The target is a GFA family protein.

Target sequence: MKFEALIDFSTGTGKCNCSYCGKLRLWLVQVQPQAFVLLWGEGDLTHYEGNNPLAHHPFCKHCGVHVFDRVDMPNATGYPYVNVNIMCIDDFDLNEALDAPISYANGLANDWGNPPRETRHL

Starting minibinder: QTERERRYREALEQAEEVEARLQDPDLSDDERESLIREYIDALLQILMFSPSKEAEFEITFTLRGRTITFRTRFLRLRASFQ

Backbone model:
């Protein structure tokens, strides 16, 4: 499987403590859908949707790694969007991601406007 | 490769078409906003399919009497996984 994305780490990266993201310890960067292309390997992916059918969580069916996700809420501001798992990116300057601000989402409390109290484990 | 080149040419054509339509002095604010979004989308597609892995651009336009600057530096990065 192979994809490409236009990434600007300076706009920030994200982590979330919800049960899905927290168990995977995802570190994500958001990209616009028109700035993302799956080049090949659609057949290497399977999907997890949980309780939200609009959030699509493809992962590699051979190794189980979450590689990117797509979220589409029609008629909602800020949608659709794609998140890329930063640690899946090949051959980039890791300092670009490390120097970027990290936004922490409190999905466990369903409180998307406030960060969680504890983030050191994410 | 041929598909990448085709999408690059299509994105260039779209950007040129939208840029020409943005010159219409009779555009409503809503029409102008929609064209600006379409123009930015075309520029992103140009960057996705260009030979360069890095691009910076800054674009300034007027919308609803305000000057809006869209500035970004993109890295076109790849992920390969088994």
């Amino acid at each position: 499987m192979k994809f490409e994305a236009l990434i600007d780490f300076s706009t920030g990266t994200g982590k979330c403590n919800c049960s899905y993201c927290g168990k995977l310890r995802l570190w994500l960067v958001q990209v616009q859908p028109q700035a993302f292309v799956l080049l090949w390997g659609e057949g290497d992916l399977t999907h997890y949707e949980g309780n939200n059918p609009l959030a699509h969580h493809p992962f590699c069916k051979h190794c189980g790694v979450h590689v990117f996700d797509r979220v589409d809420m029609p008629n909602a501001t800020g949608y659709p969007y794609v998140n890329v798992n930063i640690m899946c990116i090949d051959d980039f300057d890791l300092n670009e991601a490390l120097d970027a601000p990290i936004s922490y989402a409190n999905g466990l409390a369903n409180d998307w406007g406030n960060p969680p109290r504890e983030t050191r484990h994410l | 490769q041929t598909e990448r080149e085709r999408r690059y040419r299509e994105a260039l054509e779209q950007a040129e078409e939208v840029e020409a339509r943005l010159q219409d002095p009779d555009l409503s604010d809503d029409e102008r906003e929609s064209l600006i979004r379409e123009y930015i989308d075309a520029l992103l597609q140009i960057l996705m399919f260009s030979p360069s892995k890095e691009a910076e651009f800054e674009i300034t336009f007027t919308l609803r009497g305000r000057t809006i600057t869209f500035r970004t530096r993109f890295l076109r990065l790849r992920a390969s996984f088994q």

All structures and outcomes here are computed predictions, and none has been confirmed by measurement.

Q: The starting binder has no reliable placement on the target. Does A79E+S80V, in its second strand, help?

A: The calculation disfavors it, so the start remains the parent. The mutant cannot be placed reliably either, leaving no contacts to explain the result.

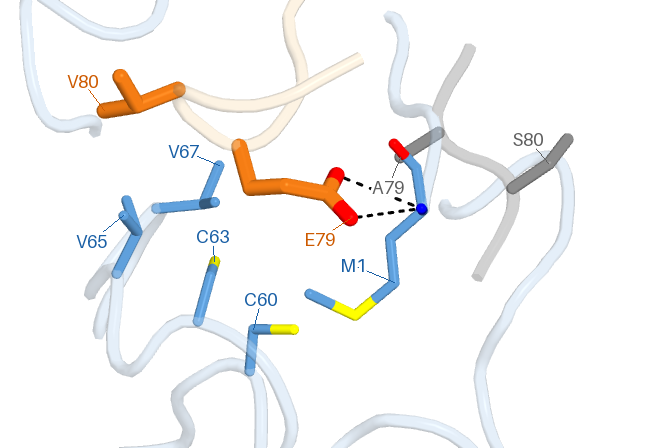
A79E+S80V near target Met1, Cys60 and Val65, with the old binder overlaid on the new pose, old side chains gray, new ones orange and target residues blue. Here and below, any dashes link polar atoms that lie close in one sampled model; a bond that most other predictions lack is treated as absent in the text.

Q: What about L75Q+F81I, on the same strand, where the old contacts are likewise uncertain?

A: It is strongly favored and becomes the parent. Binder Gln75 and Ile81 form backbone hydrogen bonds with target Ile7 and Met1, respectively. Gln75 also hydrogen-bonds to target Glu96, while Ile81 nestles among target Met1, Cys60, Val65, Val67 and Cys88. Together, a polar link and a hydrophobic anchor probably align the two proteins' strands.

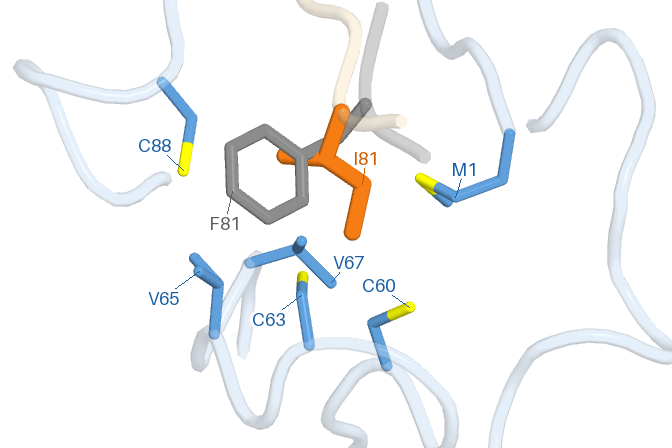
F81I among target Met1, Cys60, Val65, Val67 and Cys88.

Q: Binder Ile40, in the second helix, has no lasting target contact, while Phe74 rests on target Leu6 and Ile7. How does I40T+F74W fare?

A: The calculation strongly disfavors it. Trp74 keeps both contacts and adds target Asp8, but binder Gln45 loses its hydrogen bond to target Gln34. Threonine may unsettle the helix, though the contacts leave the cause unclear.

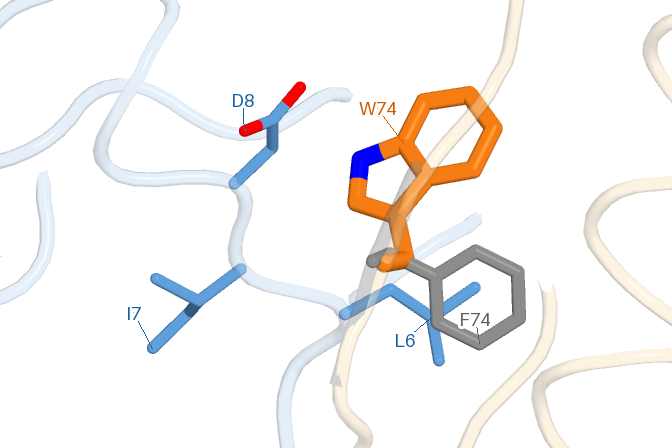
F74W beside target Leu6, Ile7 and Asp8.

Q: In that helix, Leu44 touches target Leu6, Gln32 and Gln34, and Leu47 also touches Leu6. What does L44I+L47A do?

A: This mutant is favored and carried forward. Ile44 lies against target Gln32, Gln34 and Ala35, Ala47 still reaches Leu6, and binder Arg73 gains a backbone hydrogen bond to target Asp8. Less bulk may let the helix and strand settle together.

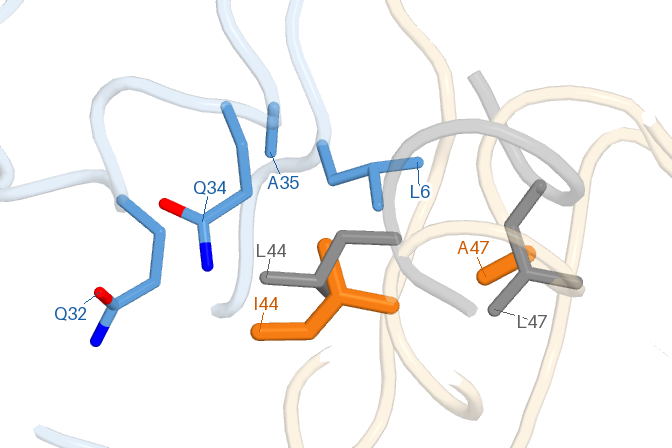
L44I+L47A with target Leu6, Gln32, Gln34 and Ala35.

Q: Binder Ala47 meets target Leu6, and Ile81 occupies the pocket around target Val65. What follows from A47V+I81K?

A: It is strongly disfavored. Val47 still meets Leu6 and Lys81 stays in the pocket, but binder Ser80 loses its backbone pairing with target Cys88. A charge in nonpolar surroundings is a likely cost.

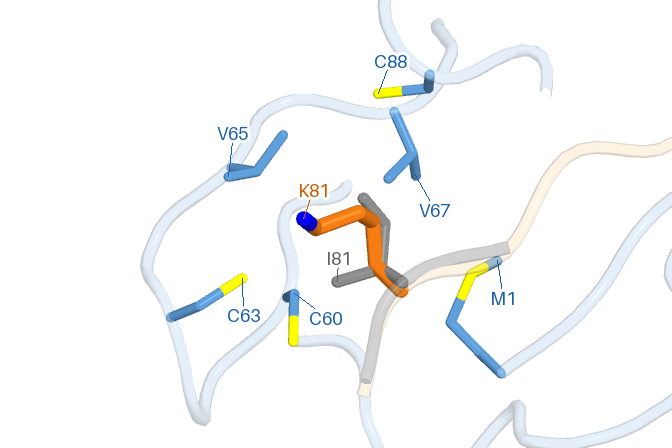
I81K among target Met1, Cys63, Val65, Val67 and Cys88.

Q: Binder Arg73 hydrogen-bonds to target Asp8, and Gln75 to target Ile7 and Glu96. How is R73P+Q75K judged?

A: The calculation disfavors it by a wide margin, although Lys75 forms a salt bridge with Glu96. Pro73 merely touches Asp8. Proline lacks a backbone NH and suits strands poorly, which may outweigh the new charge pair.

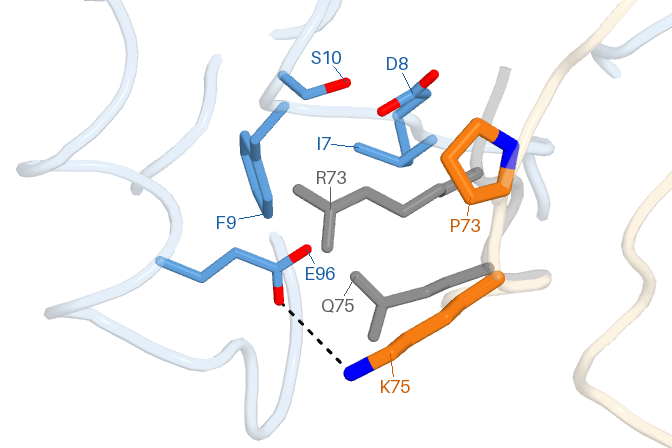
R73P+Q75K near target Ile7, Asp8 and Glu96.

Q: Binder Gln45 grazes target Gln34, while Leu77 pairs with the backbone of target Ala5 and leans on target Ile7 and Ile89. Does Q45T+L77W help?

A: No, it is disfavored. Thr45 remains marginal and Trp77 adds target Phe92, but binder Gln75 loses its bond to target Glu96. The large ring may disturb that neighboring link.

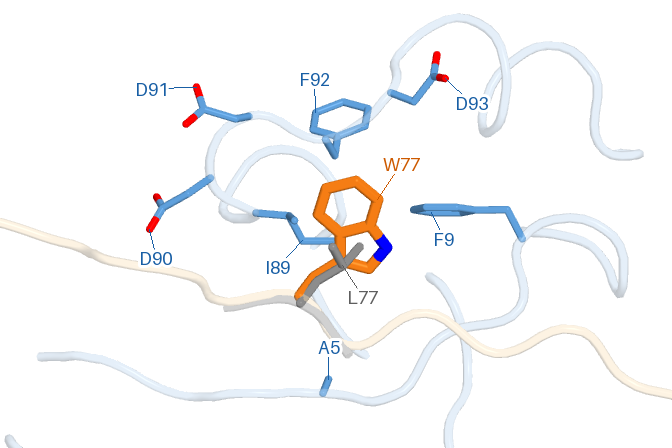
L77W near target Ala5, Phe9, Ile89 and Phe92.

Q: Binder Ile44 touches target Gln32, Gln34 and Ala35, and Ile81 sits in its pocket. What if I44L+I81F restores the starting residues?

A: The reversal is disfavored. Leu44 keeps only Gln32. Phe81 adds target Cys63, yet binder Ala79 and Ser80 lose contacts with target Cys88, suggesting that the ring displaces the strand's end.

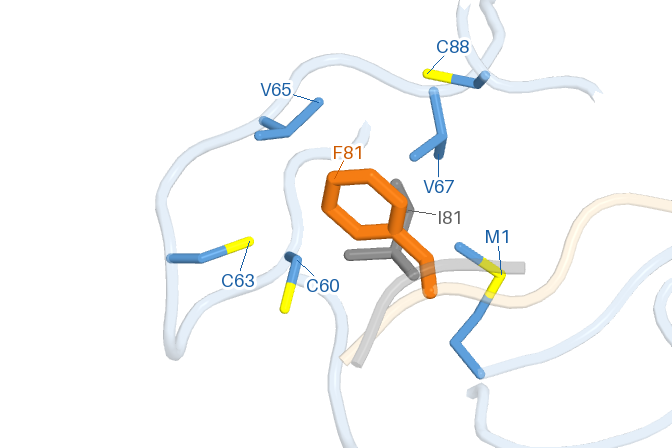
I81F among target Met1, Cys60, Cys63 and Cys88.

Q: Binder Phe74 now touches target Leu6 and Asp8, while Ser80 touches target Lys2 and hydrogen-bonds to target Cys88 and Asp90. What comes of F74V+S80K?

A: The calculation disfavors the pair. Val74 contacts target Leu6 and Ile7, and Lys80 trades Lys2 for target Trp40, dropping the Cys88 bond. Repulsion between the lysines could contribute, as could losing the aromatic ring.

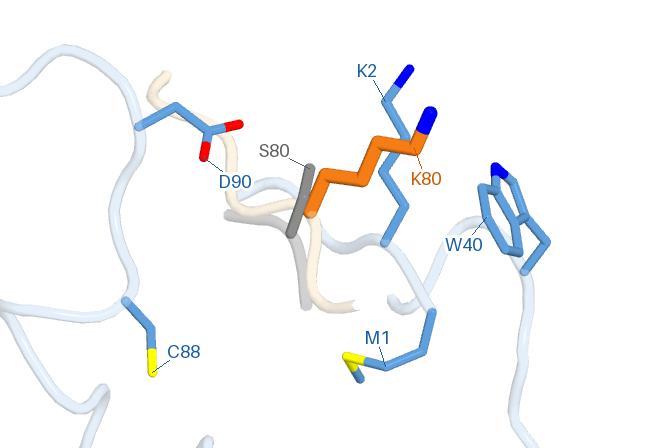
S80K near target Lys2, Trp40, Cys88 and Asp90.

Q: Binder Ala47 meets target Leu6. Binder Arg78, close to target Lys2, forms a salt bridge with target Glu4, touches Leu39 and pairs with the Asp90 backbone. How does A47W+R78N do?

A: It is heavily disfavored. Asn78 touches Lys2 and keeps the backbone bond but gives up Glu4 and Leu39, while Trp47 only brushes Leu6. Both the lost bridge and an ill-fitting ring plausibly matter.

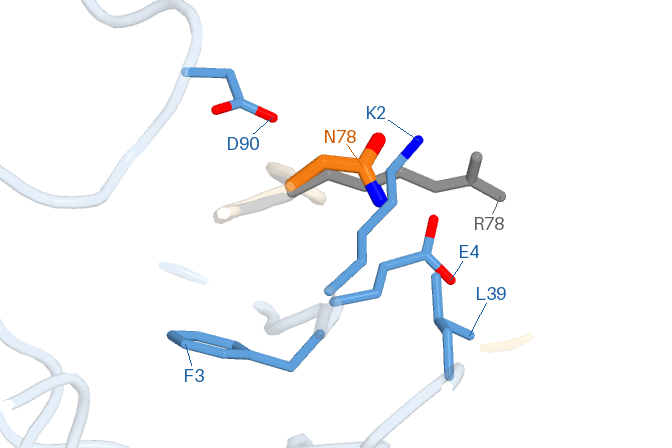
R78N with target Lys2, Glu4, Leu39 and Asp90.

Q: Binder Arg4, in the first helix, skims target Glu4, and Leu77 rests on target Ile7 and Ile89. What about R4H+L77R?

A: This mutant is strongly disfavored. His4 makes no lasting contact. Arg77 adds target Phe92, a hydrogen bond to the Asp91 backbone and a salt bridge with Glu96, which loses its bond to binder Gln75. These gains may not repay placing a charge against hydrophobic residues.

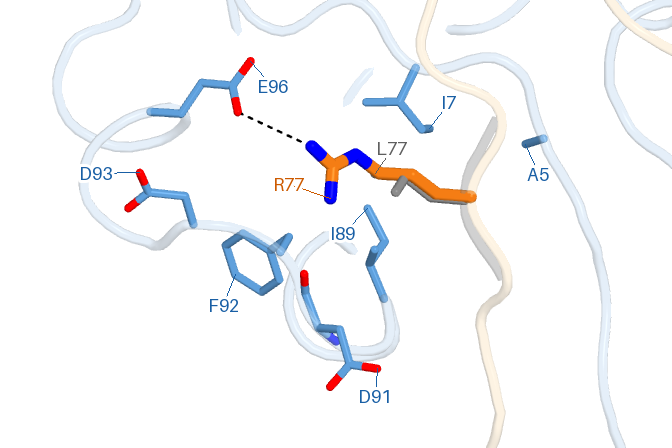
L77R near target Ile7, Asp91, Phe92 and Glu96.

Q: Binder Gln45 hardly reaches target Gln34, whereas Gln75 bonds to target Ile7 and Glu96. Does Q45E+Q75Y help?

A: The calculation strongly disfavors it. Glu45 stays peripheral, and Tyr75 keeps the backbone pairing but misses Glu96. Its rigid ring probably cannot position a hydrogen-bond donor as glutamine does.

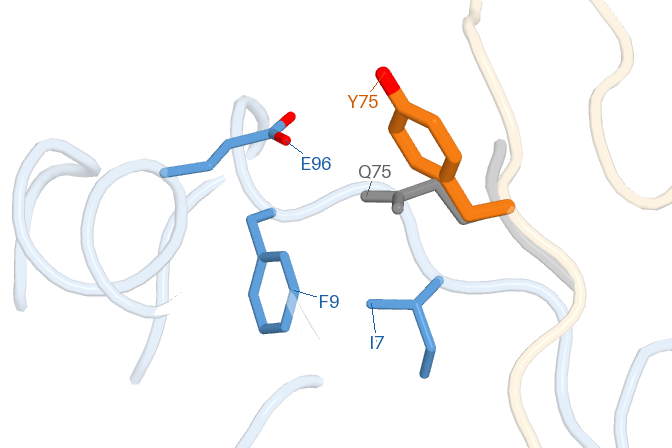
Q75Y beside target Ile7, Phe9 and Glu96.

Q: Binder Ile44 lies on the target loop around Gln34, and Leu77 on target Ile7 and Ile89. How does I44K+L77F fare?

A: It is disfavored. Lys44 leaves the loop for target Leu6. Phe77 adds target Phe9 and Phe92, but binder Arg73 and Gln75 lose their bonds to target Asp8 and Glu96. Extra packing apparently fails to offset those losses.

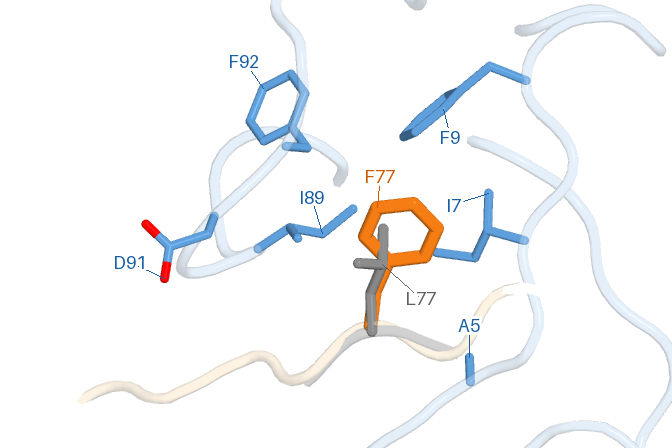
L77F among target Ile7, Phe9, Ile89 and Phe92.

Q: With binder Ile44 on that loop and Ala47 on target Leu6, what does I44L+A47G do?

A: The parent is favored over it. Leu44 misses target Ala35, and Gly47 scarcely reaches Leu6. Alanine's methyl group likely provides both packing and helix stability.

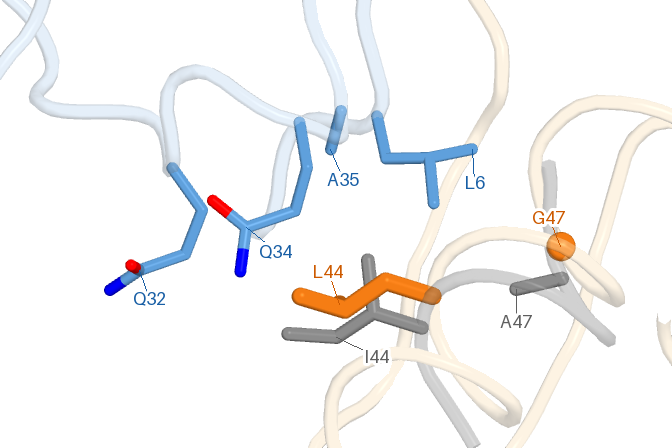
I44L+A47G with target Leu6, Gln32, Gln34 and Ala35.

Q: Binder Phe74 contacts target Leu6 and Asp8, and Ser80 contacts target Lys2, Cys88 and Asp90. How is F74W+S80E judged?

A: The calculation favors it, making it the parent. Trp74 rests on Leu6. Glu80 touches target Lys2 and Trp40 and keeps a backbone bond to Asp90, though not to Cys88. Its negative charge may suit Lys2, although no salt bridge is modelled. Tryptophan's acceptance here also points to I40T as the earlier liability.

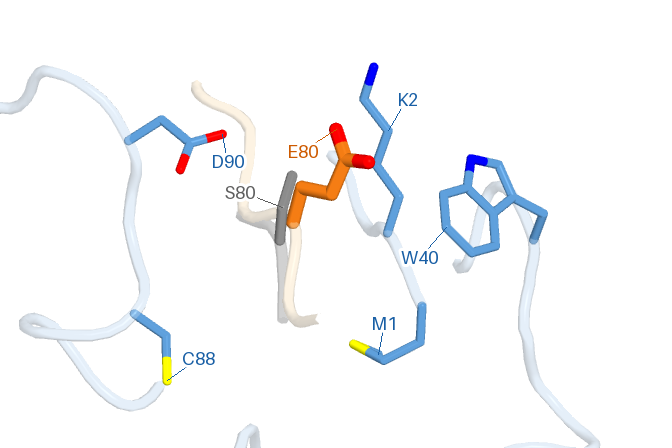
S80E near target Lys2, Trp40, Cys88 and Asp90.

Q: Binder Arg73 still bonds to target Asp8, and Gln75 to target Ile7 and Glu96. What follows from R73Y+Q75N?

A: It is disfavored by a large margin. The backbone bonds survive, but Asn75 loses Glu96, probably because its side chain is shorter. Binder Arg78 also slips off target Leu39.

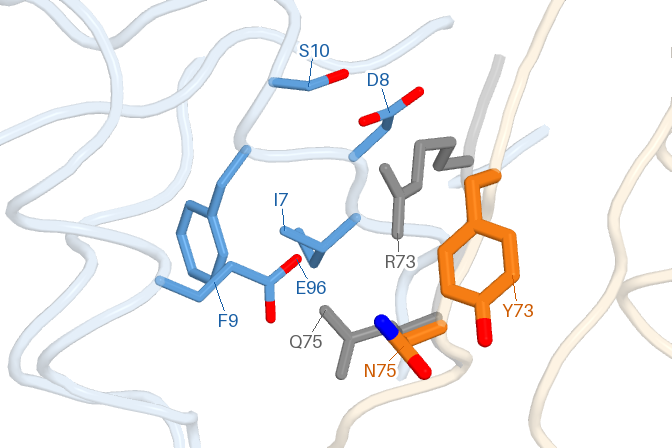
R73Y+Q75N near target Ile7, Asp8 and Glu96.

Q: Binder Asp41 hydrogen-bonds to target Gln34, and Ala47 touches target Leu6. Does D41S+A47L help?

A: No, the calculation strongly disfavors it. Ser41 only grazes Gln34, and Leu47 finds no partner beyond Leu6. The lost bond and renewed bulk may both contribute.

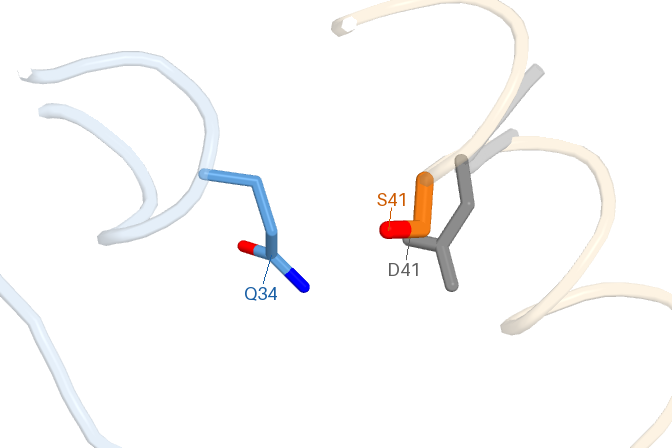
D41S beside target Gln34.

Q: Binder Gln14, in the first helix, and Ile59, in the first strand, make no consistent target contact. What does Q14R+I59L do?

A: The calculation is essentially indifferent, and the parent stays. Neither new residue engages the target, which likely explains the tie.

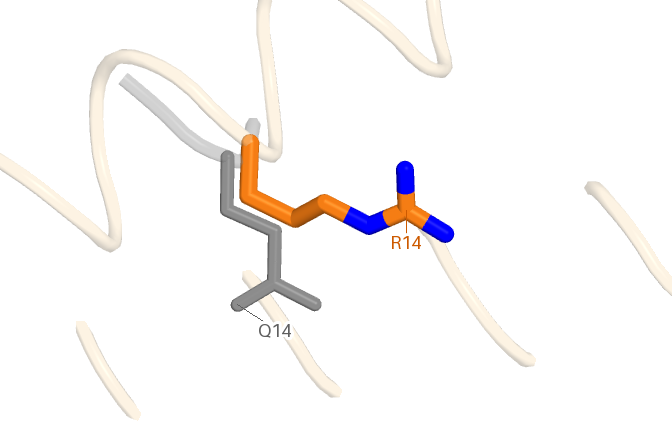
Q14R, with no target residue near enough to draw.

Q: Binder Arg76 touches target Leu6 and forms a salt bridge with target Glu4, while Leu77 lies on target Ile7 and Ile89. How does R76I+L77K fare?

A: It is strongly disfavored. Ile76 touches Glu4 without the bridge, Lys77 lies against the same isoleucines, and binder Gln75 loses target Glu96. The pair seems to remove a useful charge and add a misplaced one.

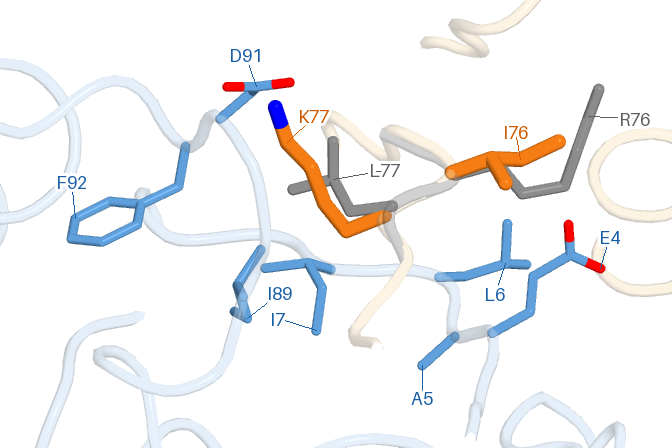
R76I+L77K near target Glu4, Leu6, Ile7 and Ile89.

The best design overall carries L44I+L47A+F74W+L75Q+S80E+F81I. The calculation strongly favors it over the start and models its interface with confidence.

Final sequence: QTERERRYREALEQAEEVEARLQDPDLSDDERESLIREYIDALIQIAMFSPSKEAEFEITFTLRGRTITFRTRWQRLRAEIQ

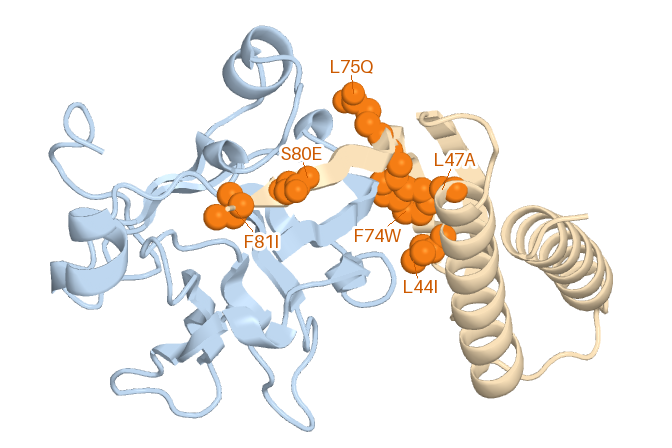
The final complex, with the target pale blue, the binder pale orange and side chains that differ from the start as orange spheres.

For this target, the predictions favor a binder strand whose positions 75, 77, 79 and 81 pair with the backbone of target Ile7, Ala5, Phe3 and Met1. Because replacements come in pairs, individual side-chain preferences are inferences. Mid-sized aliphatic residues suit the hydrophobic sites: isoleucine at binder position 81, by target Met1, Cys60 and Cys88, and leucine at 77, on target Ile7 and Ile89. Around them, the predictions favor glutamine at 75 to reach target Glu96, arginines at 76 and 78 to meet target Glu4, an aromatic ring at 74 over target Leu6, and glutamate at 80 near target Lys2.

In the binder's supporting helix, they favor aspartate at 41 and isoleucine at 44 against the target loop around Gln34, with a small alanine at 47 on target Leu6.

They disfavor positive charges or aromatic rings at binder positions 77 and 81, proline in the pairing strand, and either extra bulk or glycine at 47. Several disfavored mutants gain packing or a salt bridge while losing an existing hydrogen bond, so a new contact is best weighed against what it displaces.